Variants of an antibody Fv designed against a DUF3168 protein

The target is a DUF3168 domain-containing protein from Bacteroides thetaiotaomicron.

Target sequence: MSHYEASKEIRGVLLDDASIMEAVGDNVFPLVADEGTEGDYITLQRDGFIQDTTKMGVARRDPYVYVCVVSADSQRSQDIAGLVVKALEGRYTDPEMEIRLEDDTEEYEAGKYIQVMKFLVRL

Starting Fv, numbered sequentially along each chain: VH: QVQLVQSGAEVKKPGASVKVSCKASGYTFTNLALHWVRQAPGQGLEWMGRIYPKNGYTKYAPRLQDRVTMTRDTSTSTVYMELSSLRSEDTAVYYCARARYNMINYWGQGTTVTVSS VL: DVVMTQSPLSLPVTLGQPASISCKSSQSLDDYLGFNRFNWFQQRPGQSPRRLIYEVSNRDSGVPDRFSGSGSGTDFTLKISRVEAEDVGVYYCMQSFKTPFTFGQGTRLEIK

Predicted starting complex, target first:
Amino acid sequence: MSHYEASKEIRGVLLDDASIMEAVGDNVFPLVADEGTEGDYITLQRDGFIQDTTKMGVARRDPYVYVCVVSADSQRSQDIAGLVVKALEGRYTDPEMEIRLEDDTEEYEAGKYIQVMKFLVRL
Amino acid sequence: QVQLVQSGAEVKKPGASVKVSCKASGYTFTNLALHWVRQAPGQGLEWMGRIYPKNGYTKYAPRLQDRVTMTRDTSTSTVYMELSSLRSEDTAVYYCARARYNMINYWGQGTTVTVSS
Amino acid sequence: DVVMTQSPLSLPVTLGQPASISCKSSQSLDDYLGFNRFNWFQQRPGQSPRRLIYEVSNRDSGVPDRFSGSGSGTDFTLKISRVEAEDVGVYYCMQSFKTPFTFGQGTRLEIK
């Protein structure tokens, strides 16, 4: 599975998750939220740095996907991030993969609290 | 194998309500959303809404949201759609359908609801 | 709302000949990650709809290879390379990109 397919699978898992959908509705966007989006939202970003930079060829093929939770309320951003981790972490069979949180950070920008989560998708 | 088995046909008077059931089997009921779609005689398909069985969260088409209610019973793996204040325009076949990634991939057999005076 | 517009609405076809159905959306259904939640459904007379194509071009299980889907953005096409008698019915496109989810008006395919 390529890192493009991993991002698609992660978004699909979020769109099927009842708690995520209750929390943010349809506000799950690739890269940036739609203009005029109200309320809390989630963005996904493909990690363009998954590719191997050596001349020896094959490196690790396990993709990283960044998932960001954005909210005007700090506690709300943290609560939704917890739902994201619970929805994503684990082993899957269709497709066969394992998703694990590798890192998270907090940011504040333009009046919004941002939980930035880096997920490893092991193929 | 996935099955969505709906309740039988109904005949109603204008102003009444109807409640259609859809029993799911062949997959984990709480893992995927169920949608309701209706089709008036000789006409196309209209999405009515969806329900997430795990927590009961619903999203309804704005045109129907004042009259439609979707519920579920996880102990029987059944969702329900209730439409109130029926009008002759509500005469239709009502389908439940399962989705993955919000893309419908399986349909029930349909339930004919006839609203006549 | 995203409006889905099909053409033609009525499609008489000679048995064994190709058929083509167009569906246009009022907004792009593409996204940066390539999630295109656009599907085609077939409804034979007296039956429930059945999914033919998901994500623009992927044939569902059990769908004959004479069916193919293509398109991107706002323009999508379903093709039947050689129409058979069993293909009679109504074909619907659907978007599940943005609620409320919406269908095209349907294209009635008939053997003439």

All structures and outcomes described here are computed from models of the interface, not measured.

The first variant combines heavy-chain N55S and light-chain E55Q. In the starting design, N55 in CDR-H2 rests on target A18 and hydrogen-bonds to its backbone and to target E22, while E55 in CDR-L2 forms a salt bridge with target K8. The pair is predicted to be very harmful. No reliable binding pose emerges, and either mutation could be responsible.

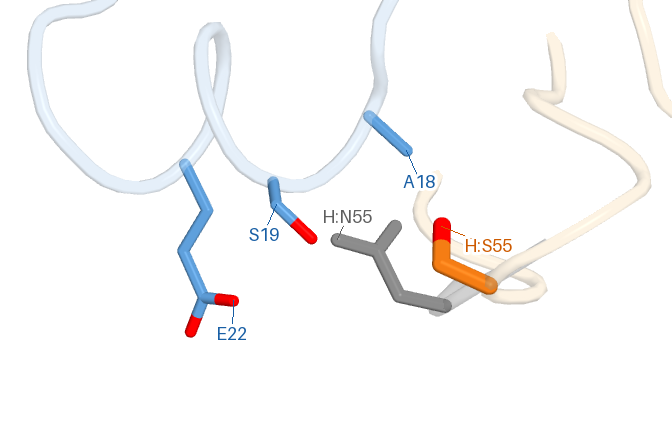
Heavy-chain N55S near target A18, S19 and E22, with the old side chain gray, the new one orange and target residues blue. Each close-up shows one of several predicted models, with close polar atoms joined by dashes; the text counts only contacts that most of the models share.

Light-chain L33Y enlarges a CDR-L1 leucine that touches target S7, P30 and R46. It is predicted to be harmless but no improvement, so the starting design remains the current lead. Tyrosine retains the S7 and P30 contacts without R46, suggesting room for a ring but little reward for one.

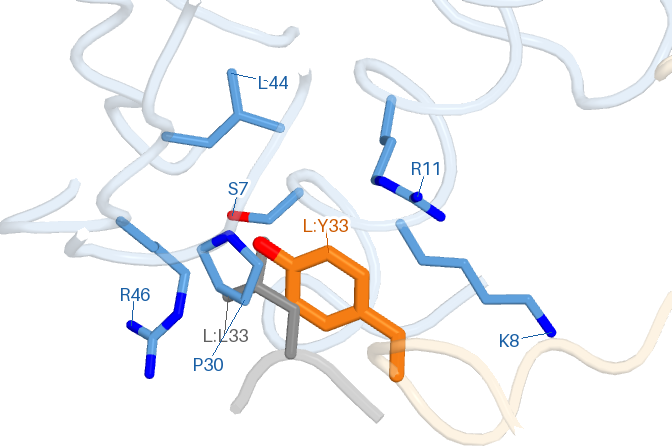
Light-chain L33Y near target S7, P30 and R46.

Heavy-chain Y52N and light-chain F35Y change two aromatic residues. Y52 in CDR-H2 hydrogen-bonds to the backbone of target L15 and lies against D16, A18 and M21; F35 in CDR-L1 covers target K8 and R11. The prediction is strongly harmful, with no dependable pose. Asparagine may be too small, or the added hydroxyl may fit poorly, but the two effects cannot be separated.

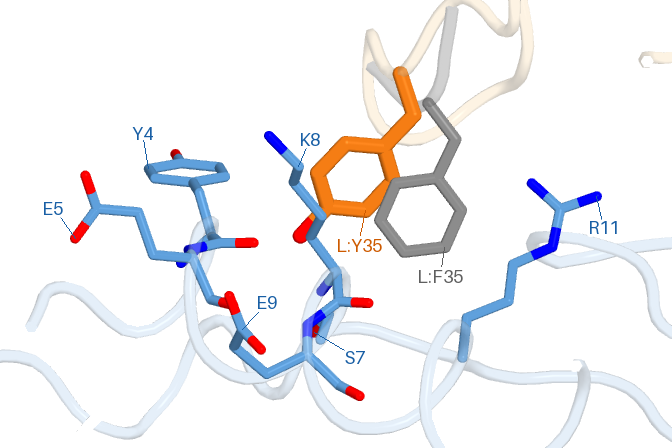
Light-chain F35Y, overlaid on the current lead's pose, near target S7, K8 and R11.

Light-chain F35R alone replaces the ring over target K8 and R11. This is predicted to be very harmful. The complex is no longer modelled with confidence, plausibly because arginine brings a positive charge to two basic residues on a target helix.

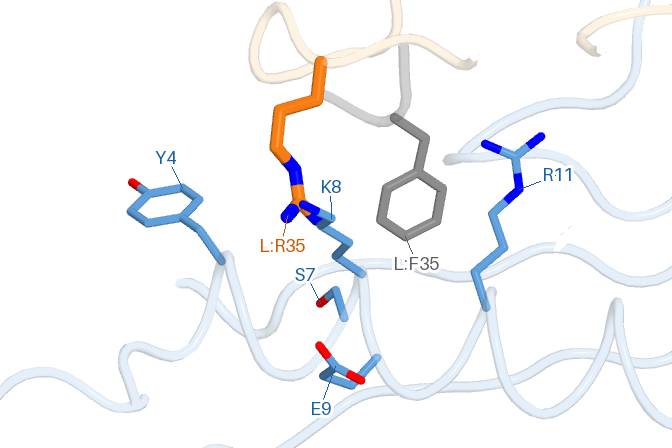
Light-chain F35R, overlaid on the current lead's pose, near target K8 and R11.

Heavy-chain N55V changes only the asparagine bonded to target A18 and E22. It too is predicted to be highly harmful, leaving the pose uncertain. Valine's side chain cannot form hydrogen bonds, which suggests that these polar contacts matter.

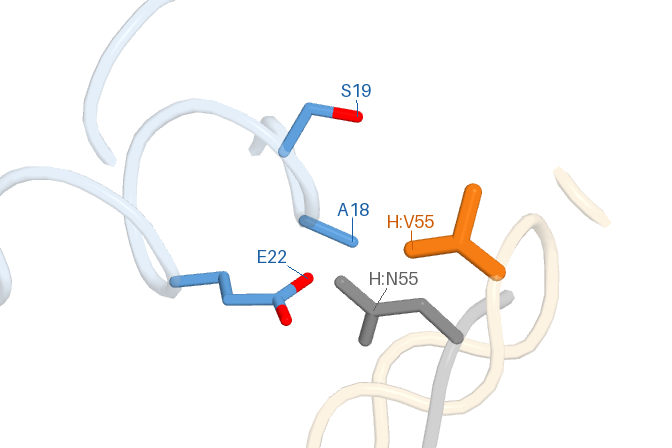
Heavy-chain N55V beside target A18, S19 and E22.

Heavy-chain Y52H puts a smaller ring where tyrosine meets target L15, D16, A18 and M21. The mutation is predicted to be helpful, and this variant becomes the current lead. Histidine hydrogen-bonds to the backbone of D16 instead of L15 and still rests on A18 and M21. Heavy-chain R50 and K54 now touch target M21 and A18, respectively, and heavy-chain N102 replaces light-chain T99 as a hydrogen-bond partner of target D26. The compact ring may let CDR-H2 settle closer to the helical surface.

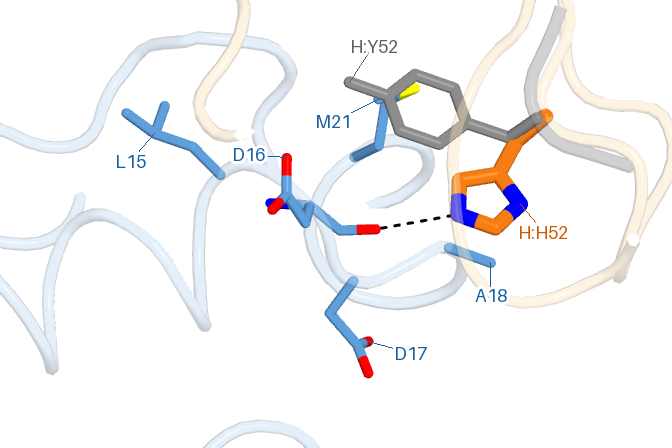
Heavy-chain Y52H among target L15, D16, A18 and M21.

The next variant adds heavy-chain L32V and light-chain D31T. L32 in CDR-H1 contacts target D16, while D31 in CDR-L1 forms a salt bridge with target R11 and touches P30. Together they are predicted to be very harmful. No trustworthy pose is obtained; valine's shorter reach, the lost charge or both could contribute.

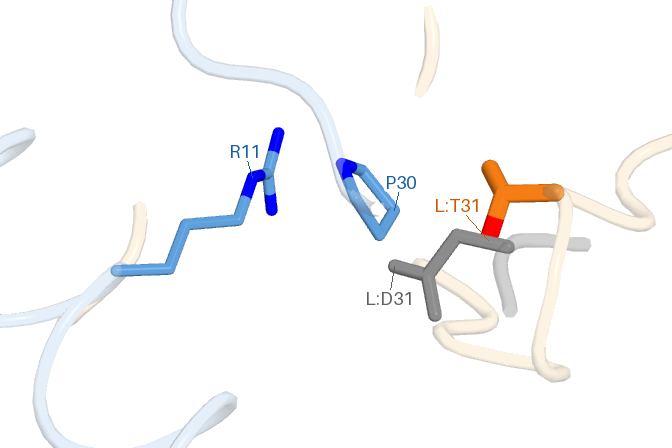
Light-chain D31T beside target R11 and P30.

Heavy-chain A33L and Y57H both lie near target M21, which A33 in CDR-H1 only grazes. Y57 in CDR-H2 leans on both M21 and target E22. This combination is strongly harmful in the prediction and yields no reliable complex. Leucine might crowd the site, or histidine might cover it less well, but neither is tested alone.

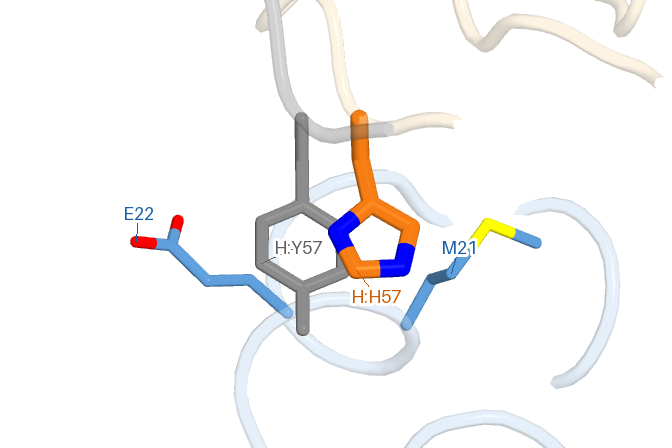
Heavy-chain Y57H beside target M21 and E22.

Heavy-chain N55D keeps the shape of the residue bonded to target A18 and E22 but makes it acidic. It is predicted to be very harmful, and the pose is unresolved. Aspartate lacks the amide's hydrogen-bond donor and may repel E22. Taken with the serine and valine variants, this suggests a need for a donor with asparagine's reach.

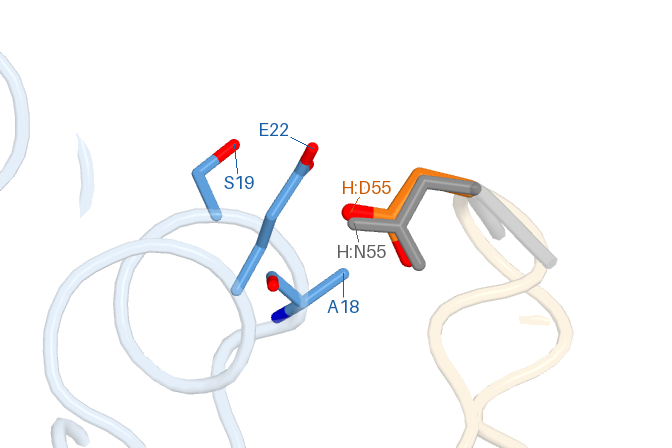
Heavy-chain N55D, overlaid on the current lead's pose, near target A18, S19 and E22.

Light-chain F97R replaces a CDR-L3 phenylalanine lying against D34 in a target loop. Predicted to be helpful, it joins heavy-chain Y52H in the current lead. Arginine forms a salt bridge with D34 and probably suits that carboxylate better than a nonpolar ring does. The same substitution at light-chain position 35 faces basic residues instead.

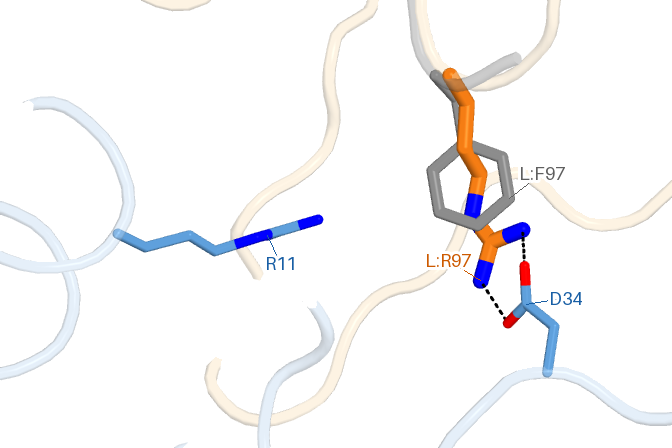
Light-chain F97R near target R11 and D34.

Heavy-chain H52Y restores tyrosine where histidine bonds to the target D16 backbone and touches A18 and M21. The reversion is predicted to be very harmful, so histidine stays. Tyrosine recovers its earlier contacts, but heavy-chain R50 loses target M21, and light-chain D31 and Y32 lose target P30 and L31, respectively. The larger ring therefore seems to affect how both chains sit.

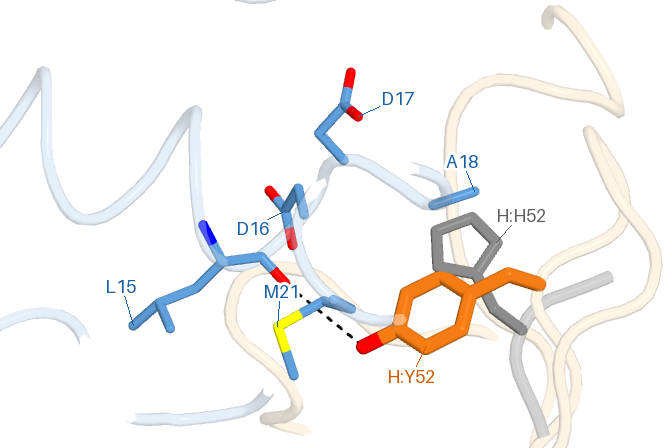
Heavy-chain H52Y among target L15, D16, A18 and M21.

Light-chain D31V substitutes a nonpolar residue for the aspartate that pairs with target R11 and touches P30. The predicted effect is harmful, and the current lead is unchanged. Valine keeps the P30 contact, but the salt bridge disappears and light-chain Y32 loses its own contact with P30. The negative charge may matter here because light-chain R37, also positive, lies close to R11.

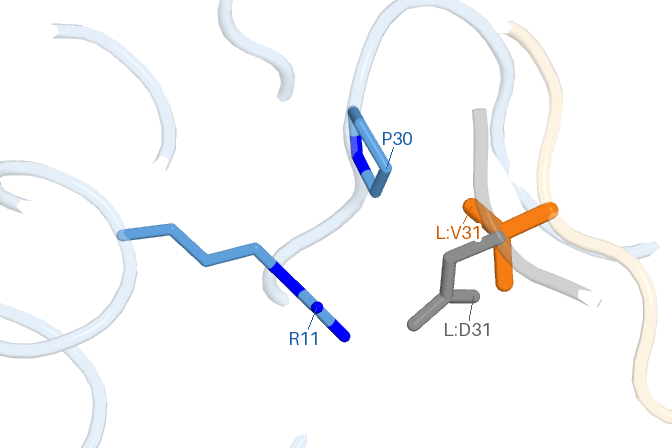
Light-chain D31V beside target R11 and P30.

Heavy-chain L32I and R50K alter the leucine touching target D16 and a CDR-H2 arginine that contacts target M21 and forms a salt bridge with D26. The pair is predicted to be harmless, with no clear gain, and is not carried forward. Lysine keeps the salt bridge but not the M21 contact, and isoleucine makes no consistent contact. Heavy-chain R100 loses its hydrogen bond to the target D94 backbone and gains a salt bridge with D16, which may offset the losses.

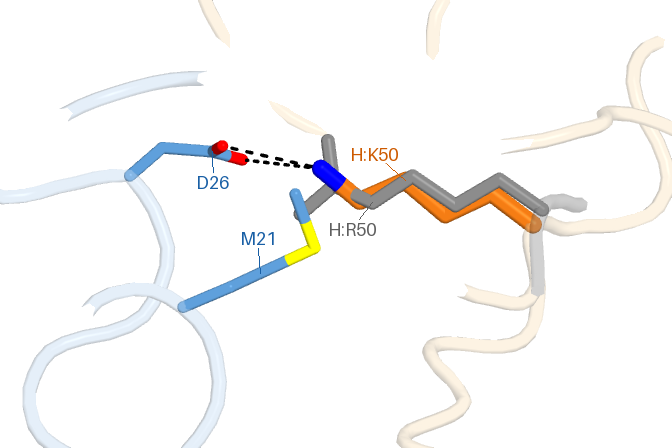
Heavy-chain R50K near target M21 and D26.

Light-chain D31I and R37Q change two CDR-L1 residues near target R11. D31 pairs with it and touches target P30, while R37 places a like charge beside it. The combination is predicted to be helpful and becomes the current lead. Isoleucine rests on P30, glutamine hydrogen-bonds to R11, and light-chain F35 gains a contact with P30. Removing the repulsion may make the aspartate dispensable, which would fit the D31V result, although neither mutation is isolated.

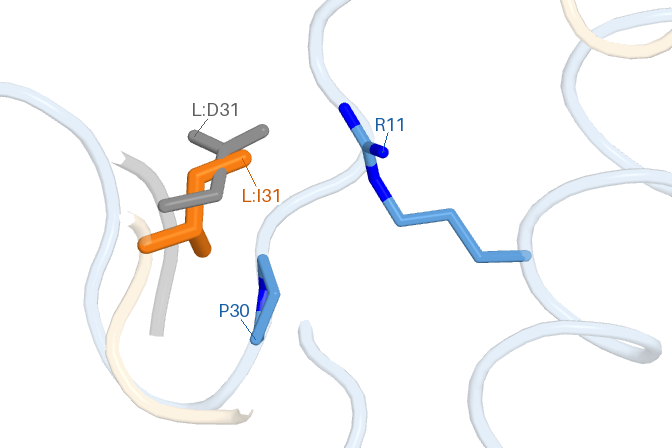
Light-chain D31I beside target R11 and P30.

The best design overall carries heavy-chain Y52H and light-chain D31I, R37Q and F97R. It is predicted to be far better than the start, with a confidently modelled interface.

Final Fv: VH: QVQLVQSGAEVKKPGASVKVSCKASGYTFTNLALHWVRQAPGQGLEWMGRIHPKNGYTKYAPRLQDRVTMTRDTSTSTVYMELSSLRSEDTAVYYCARARYNMINYWGQGTTVTVSS VL: DVVMTQSPLSLPVTLGQPASISCKSSQSLDIYLGFNQFNWFQQRPGQSPRRLIYEVSNRDSGVPDRFSGSGSGTDFTLKISRVEAEDVGVYYCMQSRKTPFTFGQGTRLEIK

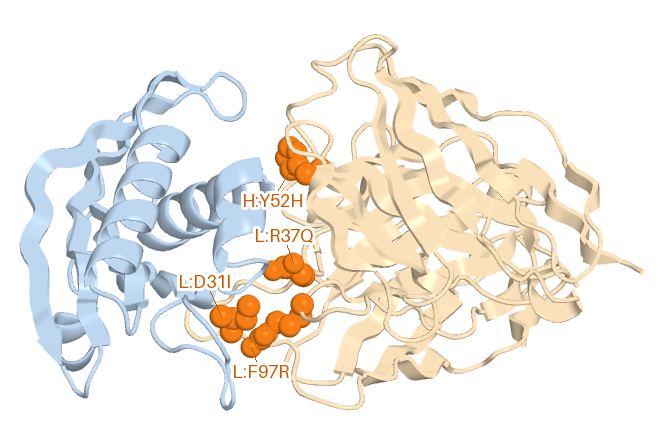
The final complex, with the target pale blue, the binder pale orange and side chains that differ from the start as orange spheres.

The predictions favor a heavy chain that meets target D16 through E22 with compact packing and hydrogen bonds: histidine at position 52, asparagine at 55 and, less certainly, tyrosine at 57 with a small residue at 33. A basic residue at heavy-chain 50 pairs with target D26. Heavy-chain R100, Y101 and N102, which are never varied, add hydrogen bonds to target D94, E9, D16 and D26.

In the light chain, the models favor phenylalanine at 35 over target K8 and R11, arginine at 97 opposite target D34, and neutral glutamine at 37 beside R11 together with isoleucine at 31 on target P30. Light-chain E55 keeps its salt bridge with K8. The predictions argue against arginine at light-chain 35, removing the acid at light-chain 31 while R37 remains, returning to tyrosine at heavy-chain 52, and giving up the amide at heavy-chain 55.